# Nanobody variants against a Barstar family protein

The target was a Barstar family protein from Alphaproteobacteria.

Target sequence: MATEYILDGTRITSLETFYDEISRVVIPGHQWGRNLDALNDILRGGFGTPDEGFTIRWTHSAASKEKLSYSETARQLEARLERCHPSNRENVLQKLADARAHVGPTVFDWLDEIISDHGPNGIQRVSNVRLLLE

Starting nanobody, numbered sequentially along the chain: QVQLQESGGGLVQPGGSLRLSCAASGFTIRRYGMYWVRQAPEKGLEWVSTILDNGGKTYYADSVKGRFTVSRDNAKNTLYLQMNSLKPEDAAQYYCAKEDFEVDWEELAYRGQGTQVTVSS

This is the structural model for those sequences.
Amino acid sequence: MATEYILDGTRITSLETFYDEISRVVIPGHQWGRNLDALNDILRGGFGTPDEGFTIRWTHSAASKEKLSYSETARQLEARLERCHPSNRENVLQKLADARAHVGPTVFDWLDEIISDHGPNGIQRVSNVRLLLE
Amino acid sequence: QVQLQESGGGLVQPGGSLRLSCAASGFTIRRYGMYWVRQAPEKGLEWVSTILDNGGKTYYADSVKGRFTVSRDNAKNTLYLQMNSLKPEDAAQYYCAKEDFEVDWEELAYRGQGTQVTVSS
Repeated sequence: MATEYILDGTRITSLETFYDEISRVVIPGHQWGRNLDALNDILRGGFGTPDEGFTIRWTHSAASKEKLSYSETARQLEARLERCHPSNRENVLQKLADARAHVGPTVFDWLDEIISDHGPNGIQRVSNVRLLLE
Repeated sequence: QVQLQESGGGLVQPGGSLRLSCAASGFTIRRYGMYWVRQAPEKGLEWVSTILDNGGKTYYADSVKGRFTVSRDNAKNTLYLQMNSLKPEDAAQYYCAKEDFEVDWEELAYRGQGTQVTVSS
């Protein structure tokens, strides 16, 4: 009935490998921007995903959560710091300091929240996307 | 697809006020730093204001402090710029922009078509 995509969490060890798994599993054969904004397009039904909605089953998500934790988060925030608007710099520095201190949200949390925004309690719920963490 | 659509520009006399809106779709505005920038004829882009995802902290260029107020309505996914005490120097095409992090901020990968503000002199 509903389309289900299975992400193997043991294969996801960084944000970039998460993008690899999206490419391989969710939108095979498509080129895409490989960034968080383009992920929203995929979740909204872009690149051939079903208009009526679908499920992402993230298996072994505890393994992914460990790899996408504070070290990966600091790595991503360091890159953001190099590119952000000057008025956002102190905010990004604070987030980086938090990640280095092992507090605050992680990359795993960013992905969970983005995908869940397309679920029943999100502002983009019309996409009708379900996220199952196993 | 990230889309931003500015509106609310127009012709105003010096000392007047305008309220710009920026309707966003394809992303959730509360998660990103958002900014207003402007471009006058024969000039580069000038940063005007920022509203951050972190508690909604706001920042302004010195040229607009005390006169302009940026805000957002997360439920409507919309950014606003209230412009008071407008001066001829404020006349420009105004754009809202989303923080991208994938490219240098000056490249403004995500901005709308803009809305024109004209201040008669």

All structures and binding effects described here are computed predictions, and none was measured.

## Round 1: F101P/E107D

This pair of CDR3 mutations was predicted to be very harmful. F101 had rested against the target's R80 and C84, while E107 had no lasting contact. The variant could not be placed reliably on the target. Proline removes the aromatic ring and restricts the backbone, making F101P the likelier cause, though it was not tested alone.

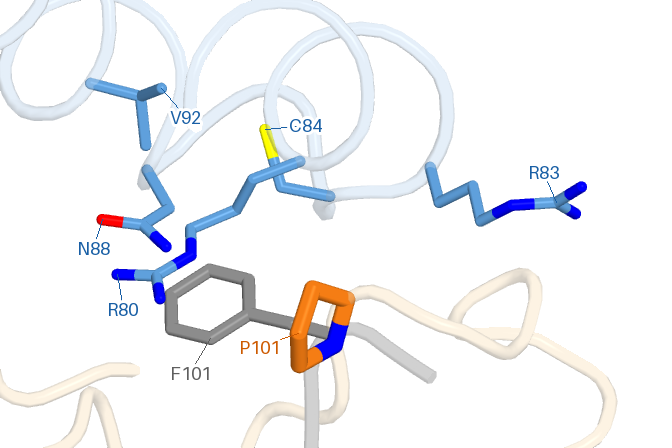
F101P near target R80, R83 and C84, with the old side chain gray, the new one orange and target residues blue. Each close-up shows one of several predicted models, with close polar atoms joined by dashes; the text goes by what most predictions agree on, which may be fewer bonds.

## Round 2: R31Y/E102T

R31Y/E102T was also predicted to be strongly harmful. In CDR1, R31 had formed salt bridges with the target's E113 and D117. In CDR3, E102 had touched target N35 and hydrogen-bonded through its backbone to target R83. Both mutations removed a charge, but with no dependable model of the complex, their effects could not be separated.

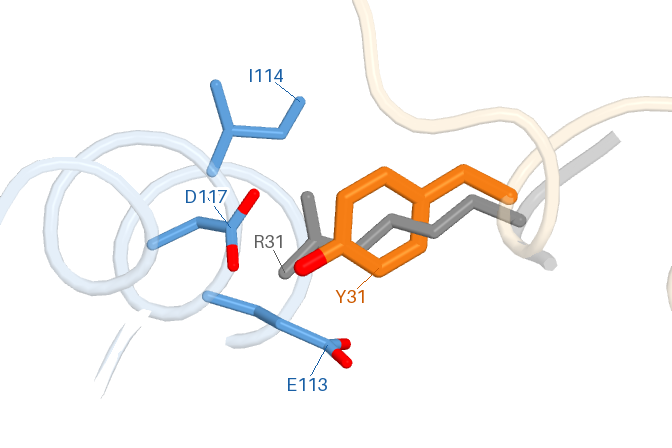
R31Y beside target E113, I114 and D117.

## Round 3: R31Q/E99T

The prediction for R31Q/E99T was severe harm. Glutamine could not keep R31's salt bridges. In CDR3, E99 had lain against target C84 and hydrogen-bonded to target N88 and the H85 backbone, partners that a shorter threonine might not reach. No clear binding arrangement emerged, and the starting nanobody remained the working design.

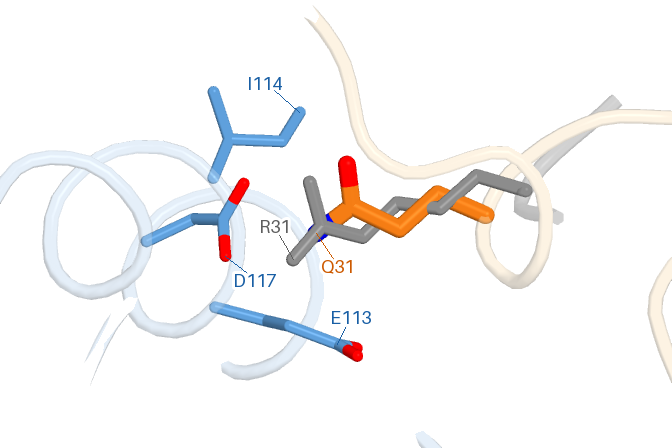
R31Q with target E113, I114 and D117.

## Round 4: F27I/G33P/V103T

Together, these mutations were predicted to be helpful, and the variant became the working design. In CDR1, G33 had lacked a steady partner, whereas P33 sat against target N88 and may have stiffened the loop. Position 27 only grazed the target before and after.

In CDR3, V103 had brushed target R83, while T103 made a backbone hydrogen bond to target R80, as did the binder's D100 and F101. F101 also traded target C84 for Q76, and binder Y32 lost its hydrogen bond to target D37. No single mutation could be credited.

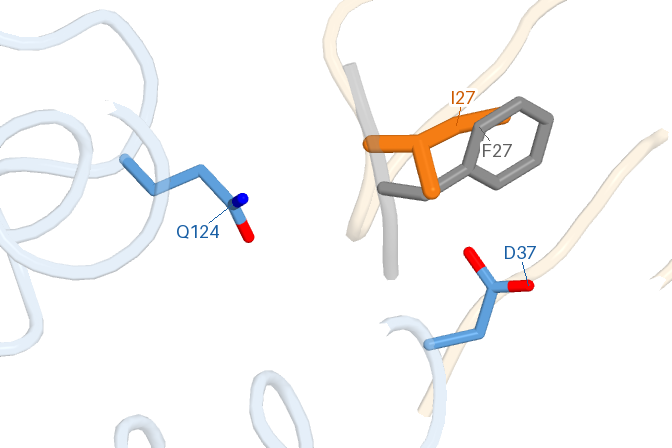
F27I near target D37 and Q124.

## Round 5: F101E/W105F

F101E/W105F was predicted to be harmless but no improvement, so it was not kept. F101 had contacted the target's Q76, R80 and W110, whereas glutamate put a negative charge near target D37. F105 preserved tryptophan's backbone hydrogen bond to target R83 and its contact with H85, but no longer covered C84 or P86. Binder W47 gained contact with target S87, yet the contacts did not really explain why the losses cost so little.

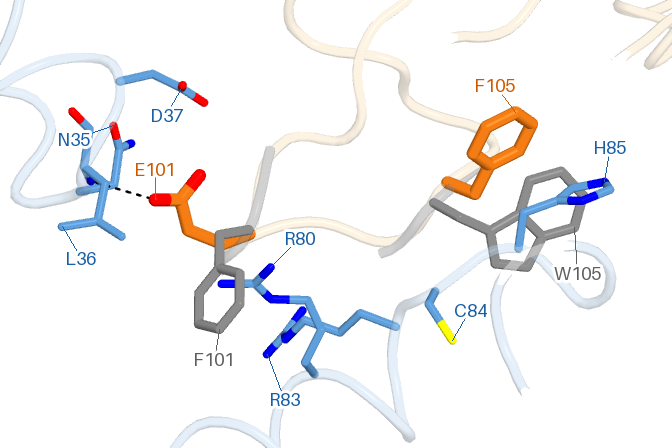
F101E/W105F among target D37, R80, R83 and H85.

## Round 6: R31K/Y35G/F101M

This combination was predicted to do considerable harm. Lysine kept the positive charge that had faced target E113 and D117, and methionine kept position 101 hydrophobic. Glycine, however, removed the Y35 ring that had leaned on target H85. That may have left a cavity, but the complex was too uncertain to tell.

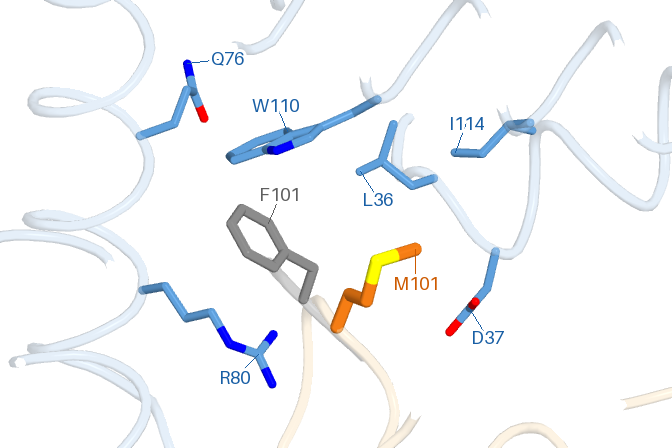
F101M near target Q76, R80 and W110.

## Round 7: D53Q/D100Y

Replacing these aspartates was predicted to be very harmful. In CDR2, Q53 still hydrogen-bonded to target N91 but lost the salt bridge to target K95. Y100 lay against target D37, removing a close pairing of negative charges, and binder K57 gained a salt bridge to target E90. Those apparent gains may have been outweighed by losing the K95 pairing or by fitting a bulky ring into CDR3.

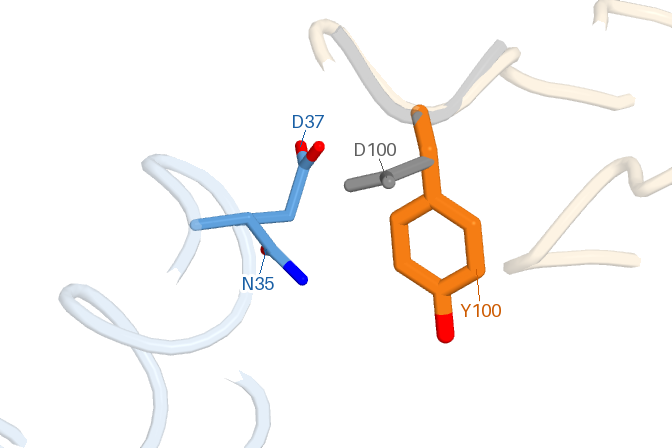
D100Y beside target N35 and D37.

## Round 8: R31L/N54G

R31L/N54G was predicted to be helpful, and both mutations were carried forward. Leucine stayed against target E113 without arginine's salt bridges, and glycine gave up N54's hydrogen bond to target N91. Elsewhere, the backbone of binder G26 gained a hydrogen bond to target N40, and binder W47 met target S87.

The local losses did not explain the benefit, although glycine may have eased the CDR2 turn. In this setting, position 31 did not need a positive charge despite its acidic neighbors.

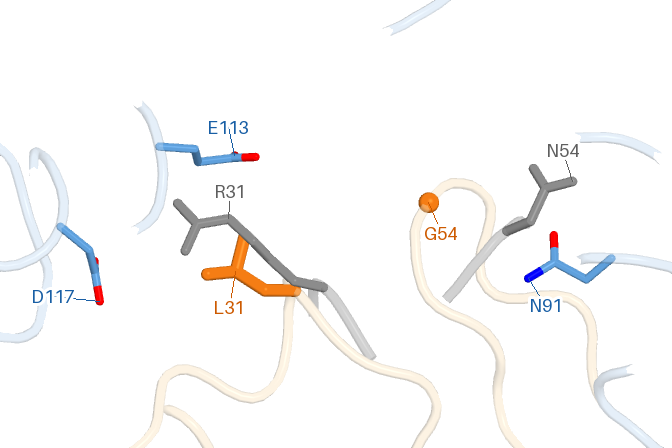
R31L/N54G with target N91, E113 and D117.

## Round 9: T28E/L52F/Y59F

Against the new working design, this trio was predicted to be highly harmful. T28 had hydrogen-bonded to target D117 and Q124, so glutamate there risked repulsion from D117. In CDR2, L52 had fitted against target N88 and N91, where a ring might crowd, and Y59 had touched target S87. These explanations stayed tentative because the variant had no trustworthy placement.

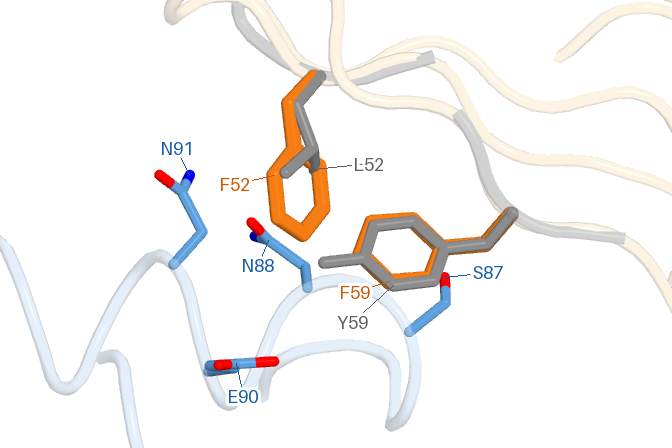
L52F/Y59F laid onto the earlier design's pose, near target S87, N88 and N91.

## Round 10: G26S/Y35L

Substantial harm was predicted for G26S/Y35L. Serine lost G26's backbone hydrogen bond to target N40 and only skimmed the surface. L35 still reached target H85, as tyrosine had, but binder W105 drew away from target C84 and P86. Either glycine's backbone freedom or the tyrosine's support of nearby residues could have mattered.

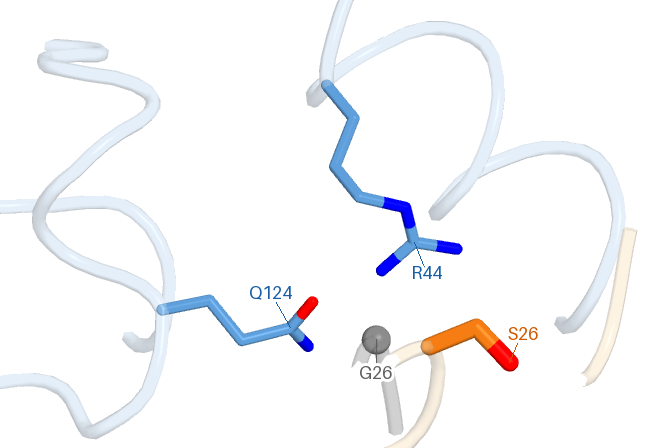
G26S near target R44 and Q124.

## Round 11: T28N/L31Y/E99W

These mutations were predicted to be severely harmful. E99 had by now formed a salt bridge with target R80 alongside its hydrogen bond to the target's H85 backbone, and tryptophan replaced that charge with bulk. The other mutations altered the CDR1 residues facing target D117, Q124 and E113. The modelled complex was unreliable, leaving the cause unresolved.

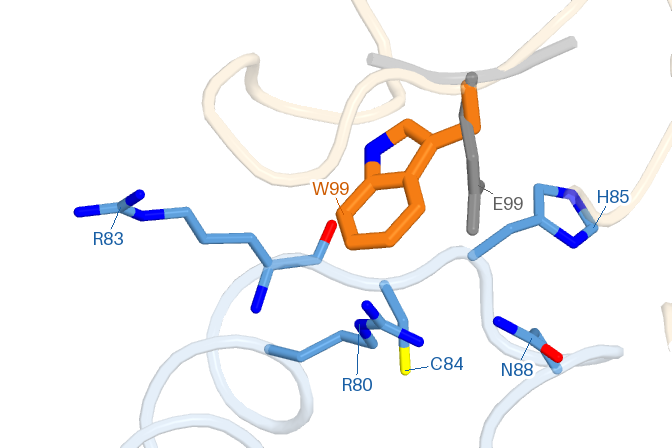
E99W among target R80, C84, H85 and N88.

## Round 12: P33S/T103V

P33S/T103V came out as very harmful in the prediction. Serine exchanged proline's packing against target N88 for a hydrogen bond, while position 103 stayed at the fringe of the interface. Binder E99 lost its links to target R80 and the H85 backbone, suggesting that proline may have helped hold the neighboring CDR3 in place.

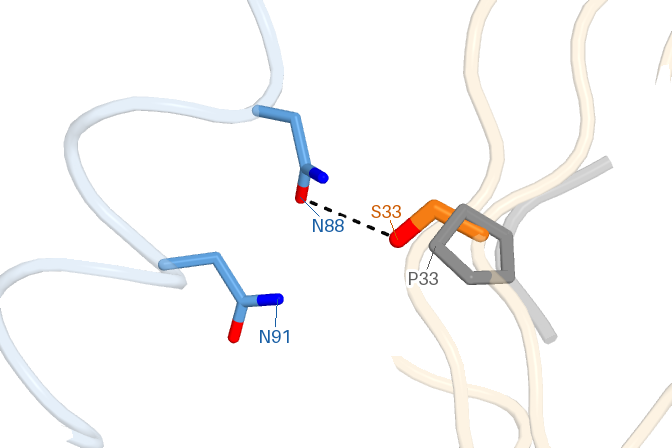
P33S beside target N88 and N91.

## Round 13: G26L/T50S

The predicted effect of G26L/T50S was harmful. L26 lay against target R44, and its backbone bonded to that residue instead of N40. S50 retained the hydrogen bond to target S87 but, lacking threonine's methyl group, lost the close packing. As in round 10, replacing G26 coincided with losing the N40 bond, again alongside another mutation.

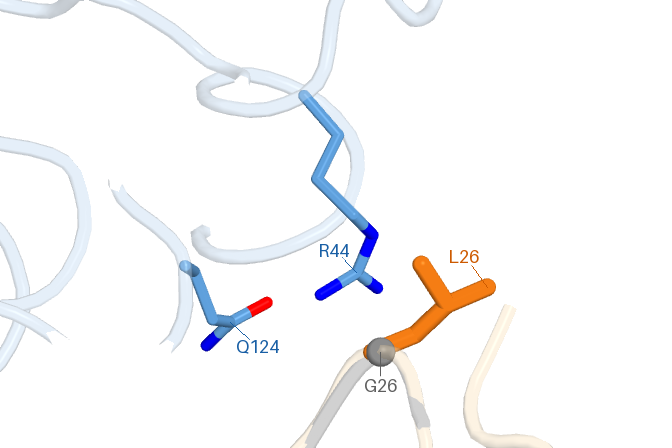
G26L with target R44 and Q124.

## Round 14: Y59R/K98G/F101M

This set was predicted to be strongly harmful. R59 stayed against target S87 and added a salt bridge to E90, while M101 kept contact with target R80 and reached L36 and Q76. Glycine, however, erased K98's salt bridge to target D37, and binder Y110 lost touch with D37 too. Leaving that acid without its partner was a plausible cause.

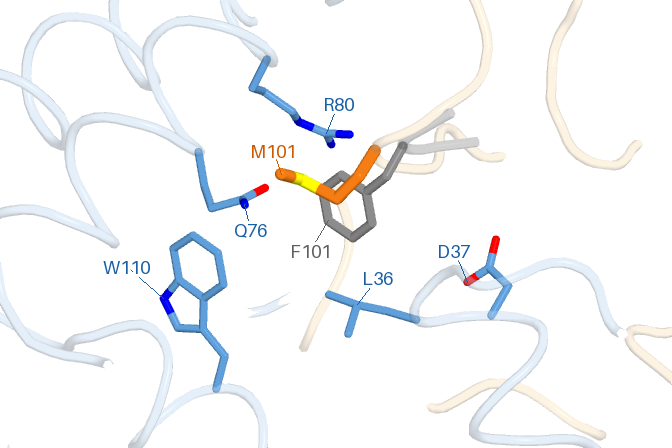
F101M among target L36, Q76 and R80.

## Round 15: F101Y/T103V

F101Y/T103V was predicted to be helpful and joined the working design. F101 had rested on target R80. Tyrosine kept that contact, extended to target C84 and V92, and hydrogen-bonded to N88, although binder E99 lost its salt bridge to R80. A ring with a polar tip seemed well suited to this mixed surface. V103, the starting residue, only brushed target R83, so the contacts pointed toward tyrosine without isolating its effect.

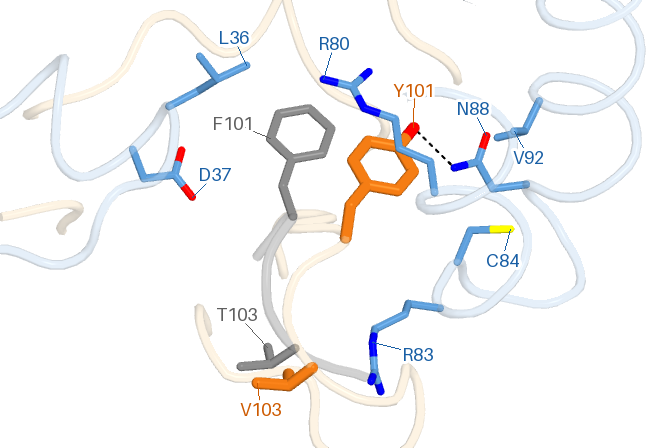
F101Y/T103V with target R80, R83, C84, N88 and V92.

## Round 16: T28Y/W105M

A large harmful effect was predicted for T28Y/W105M. Y28 touched target I123 but gave up threonine's hydrogen bonds to D117 and Q124. Nearby, binder G26 and L31 lost their holds on target N40 and E113, as if the ring had displaced CDR1. M105 retained only target H85, losing tryptophan's contacts with C84 and P86 and its backbone bond to R83.

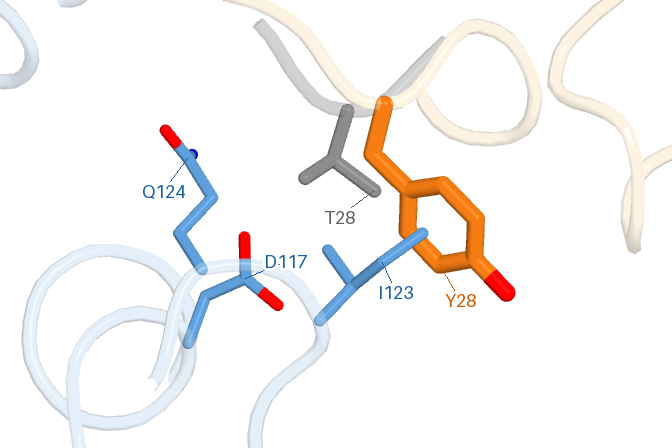
T28Y near target D117, I123 and Q124.

## Round 17: Y101E/W105F

Y101E/W105F was predicted to be harmful. Glutamate left tyrosine's site for target L36 and R83, close to the like-charged D37. F105 touched target H85 but lost tryptophan's other contacts. The same residues had been harmless in round 5, perhaps because they then replaced a phenylalanine at 101 that had less to lose.

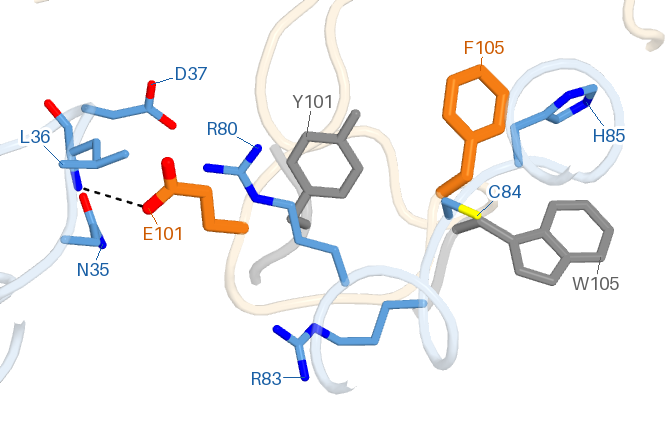
Y101E/W105F among target L36, D37, R83 and H85.

## Round 18: L31V/D100N

These conservative mutations were predicted to be harmful and were not kept. The shorter valine scarcely reached target E113, against which leucine had rested. Position 100 only grazed target D37 as either aspartate or asparagine. Lost reach at 31 was the visible difference, though an effect of D100N on loop shape remained possible.

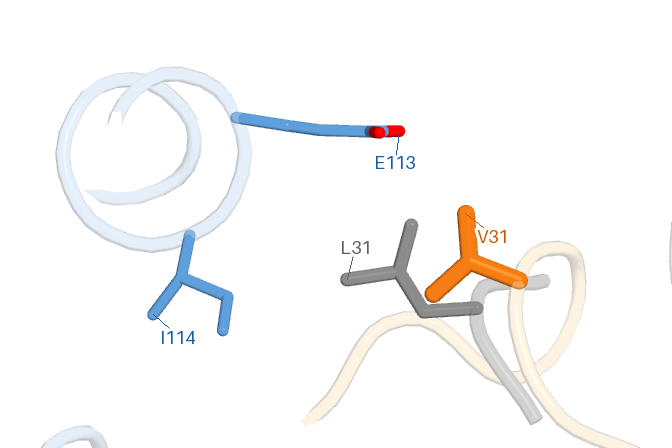
L31V beside target E113 and I114.

## The final design: F27I/R31L/G33P/N54G/F101Y

The working design from round 15 was the best overall, and was predicted to be far better than the start, with a confidently modelled interface.

Final sequence: QVQLQESGGGLVQPGGSLRLSCAASGITIRLYPMYWVRQAPEKGLEWVSTILDGGGKTYYADSVKGRFTVSRDNAKNTLYLQMNSLKPEDAAQYYCAKEDYEVDWEELAYRGQGTQVTVSS

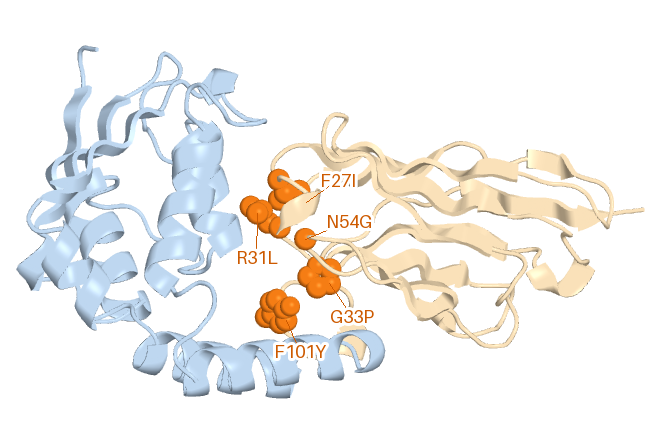
The final complex, with the target pale blue, the binder pale orange and side chains that differ from the start as orange spheres.

## What this target wants from a binder

The predictions favored aromatic side chains around the target's R80 to V92 stretch: binder Y101 against R80, C84 and V92 with a hydrogen bond to N88, binder W105 across C84 to P86, and binder Y35 and W47 at H85. The binder's E99 and T50 added hydrogen bonds there, while P33 and L52 supplied compact packing against target N88.

Around that patch, the favored designs paired binder K98 with target D37 and binder D53 with target K95. In CDR1 they had glycine at 26, a small hydrogen-bonding threonine at 28, and a leucine at 31 long enough to reach target E113.

The predictions disfavored variants with bulky residues at 28 or 99, proline at 101, smaller side chains at 35, or no charge at 53, 98 or 99. New salt bridges to target E90 did not rescue the variants that made them. Because every round combined mutations, these preferences remain inferences about individual positions.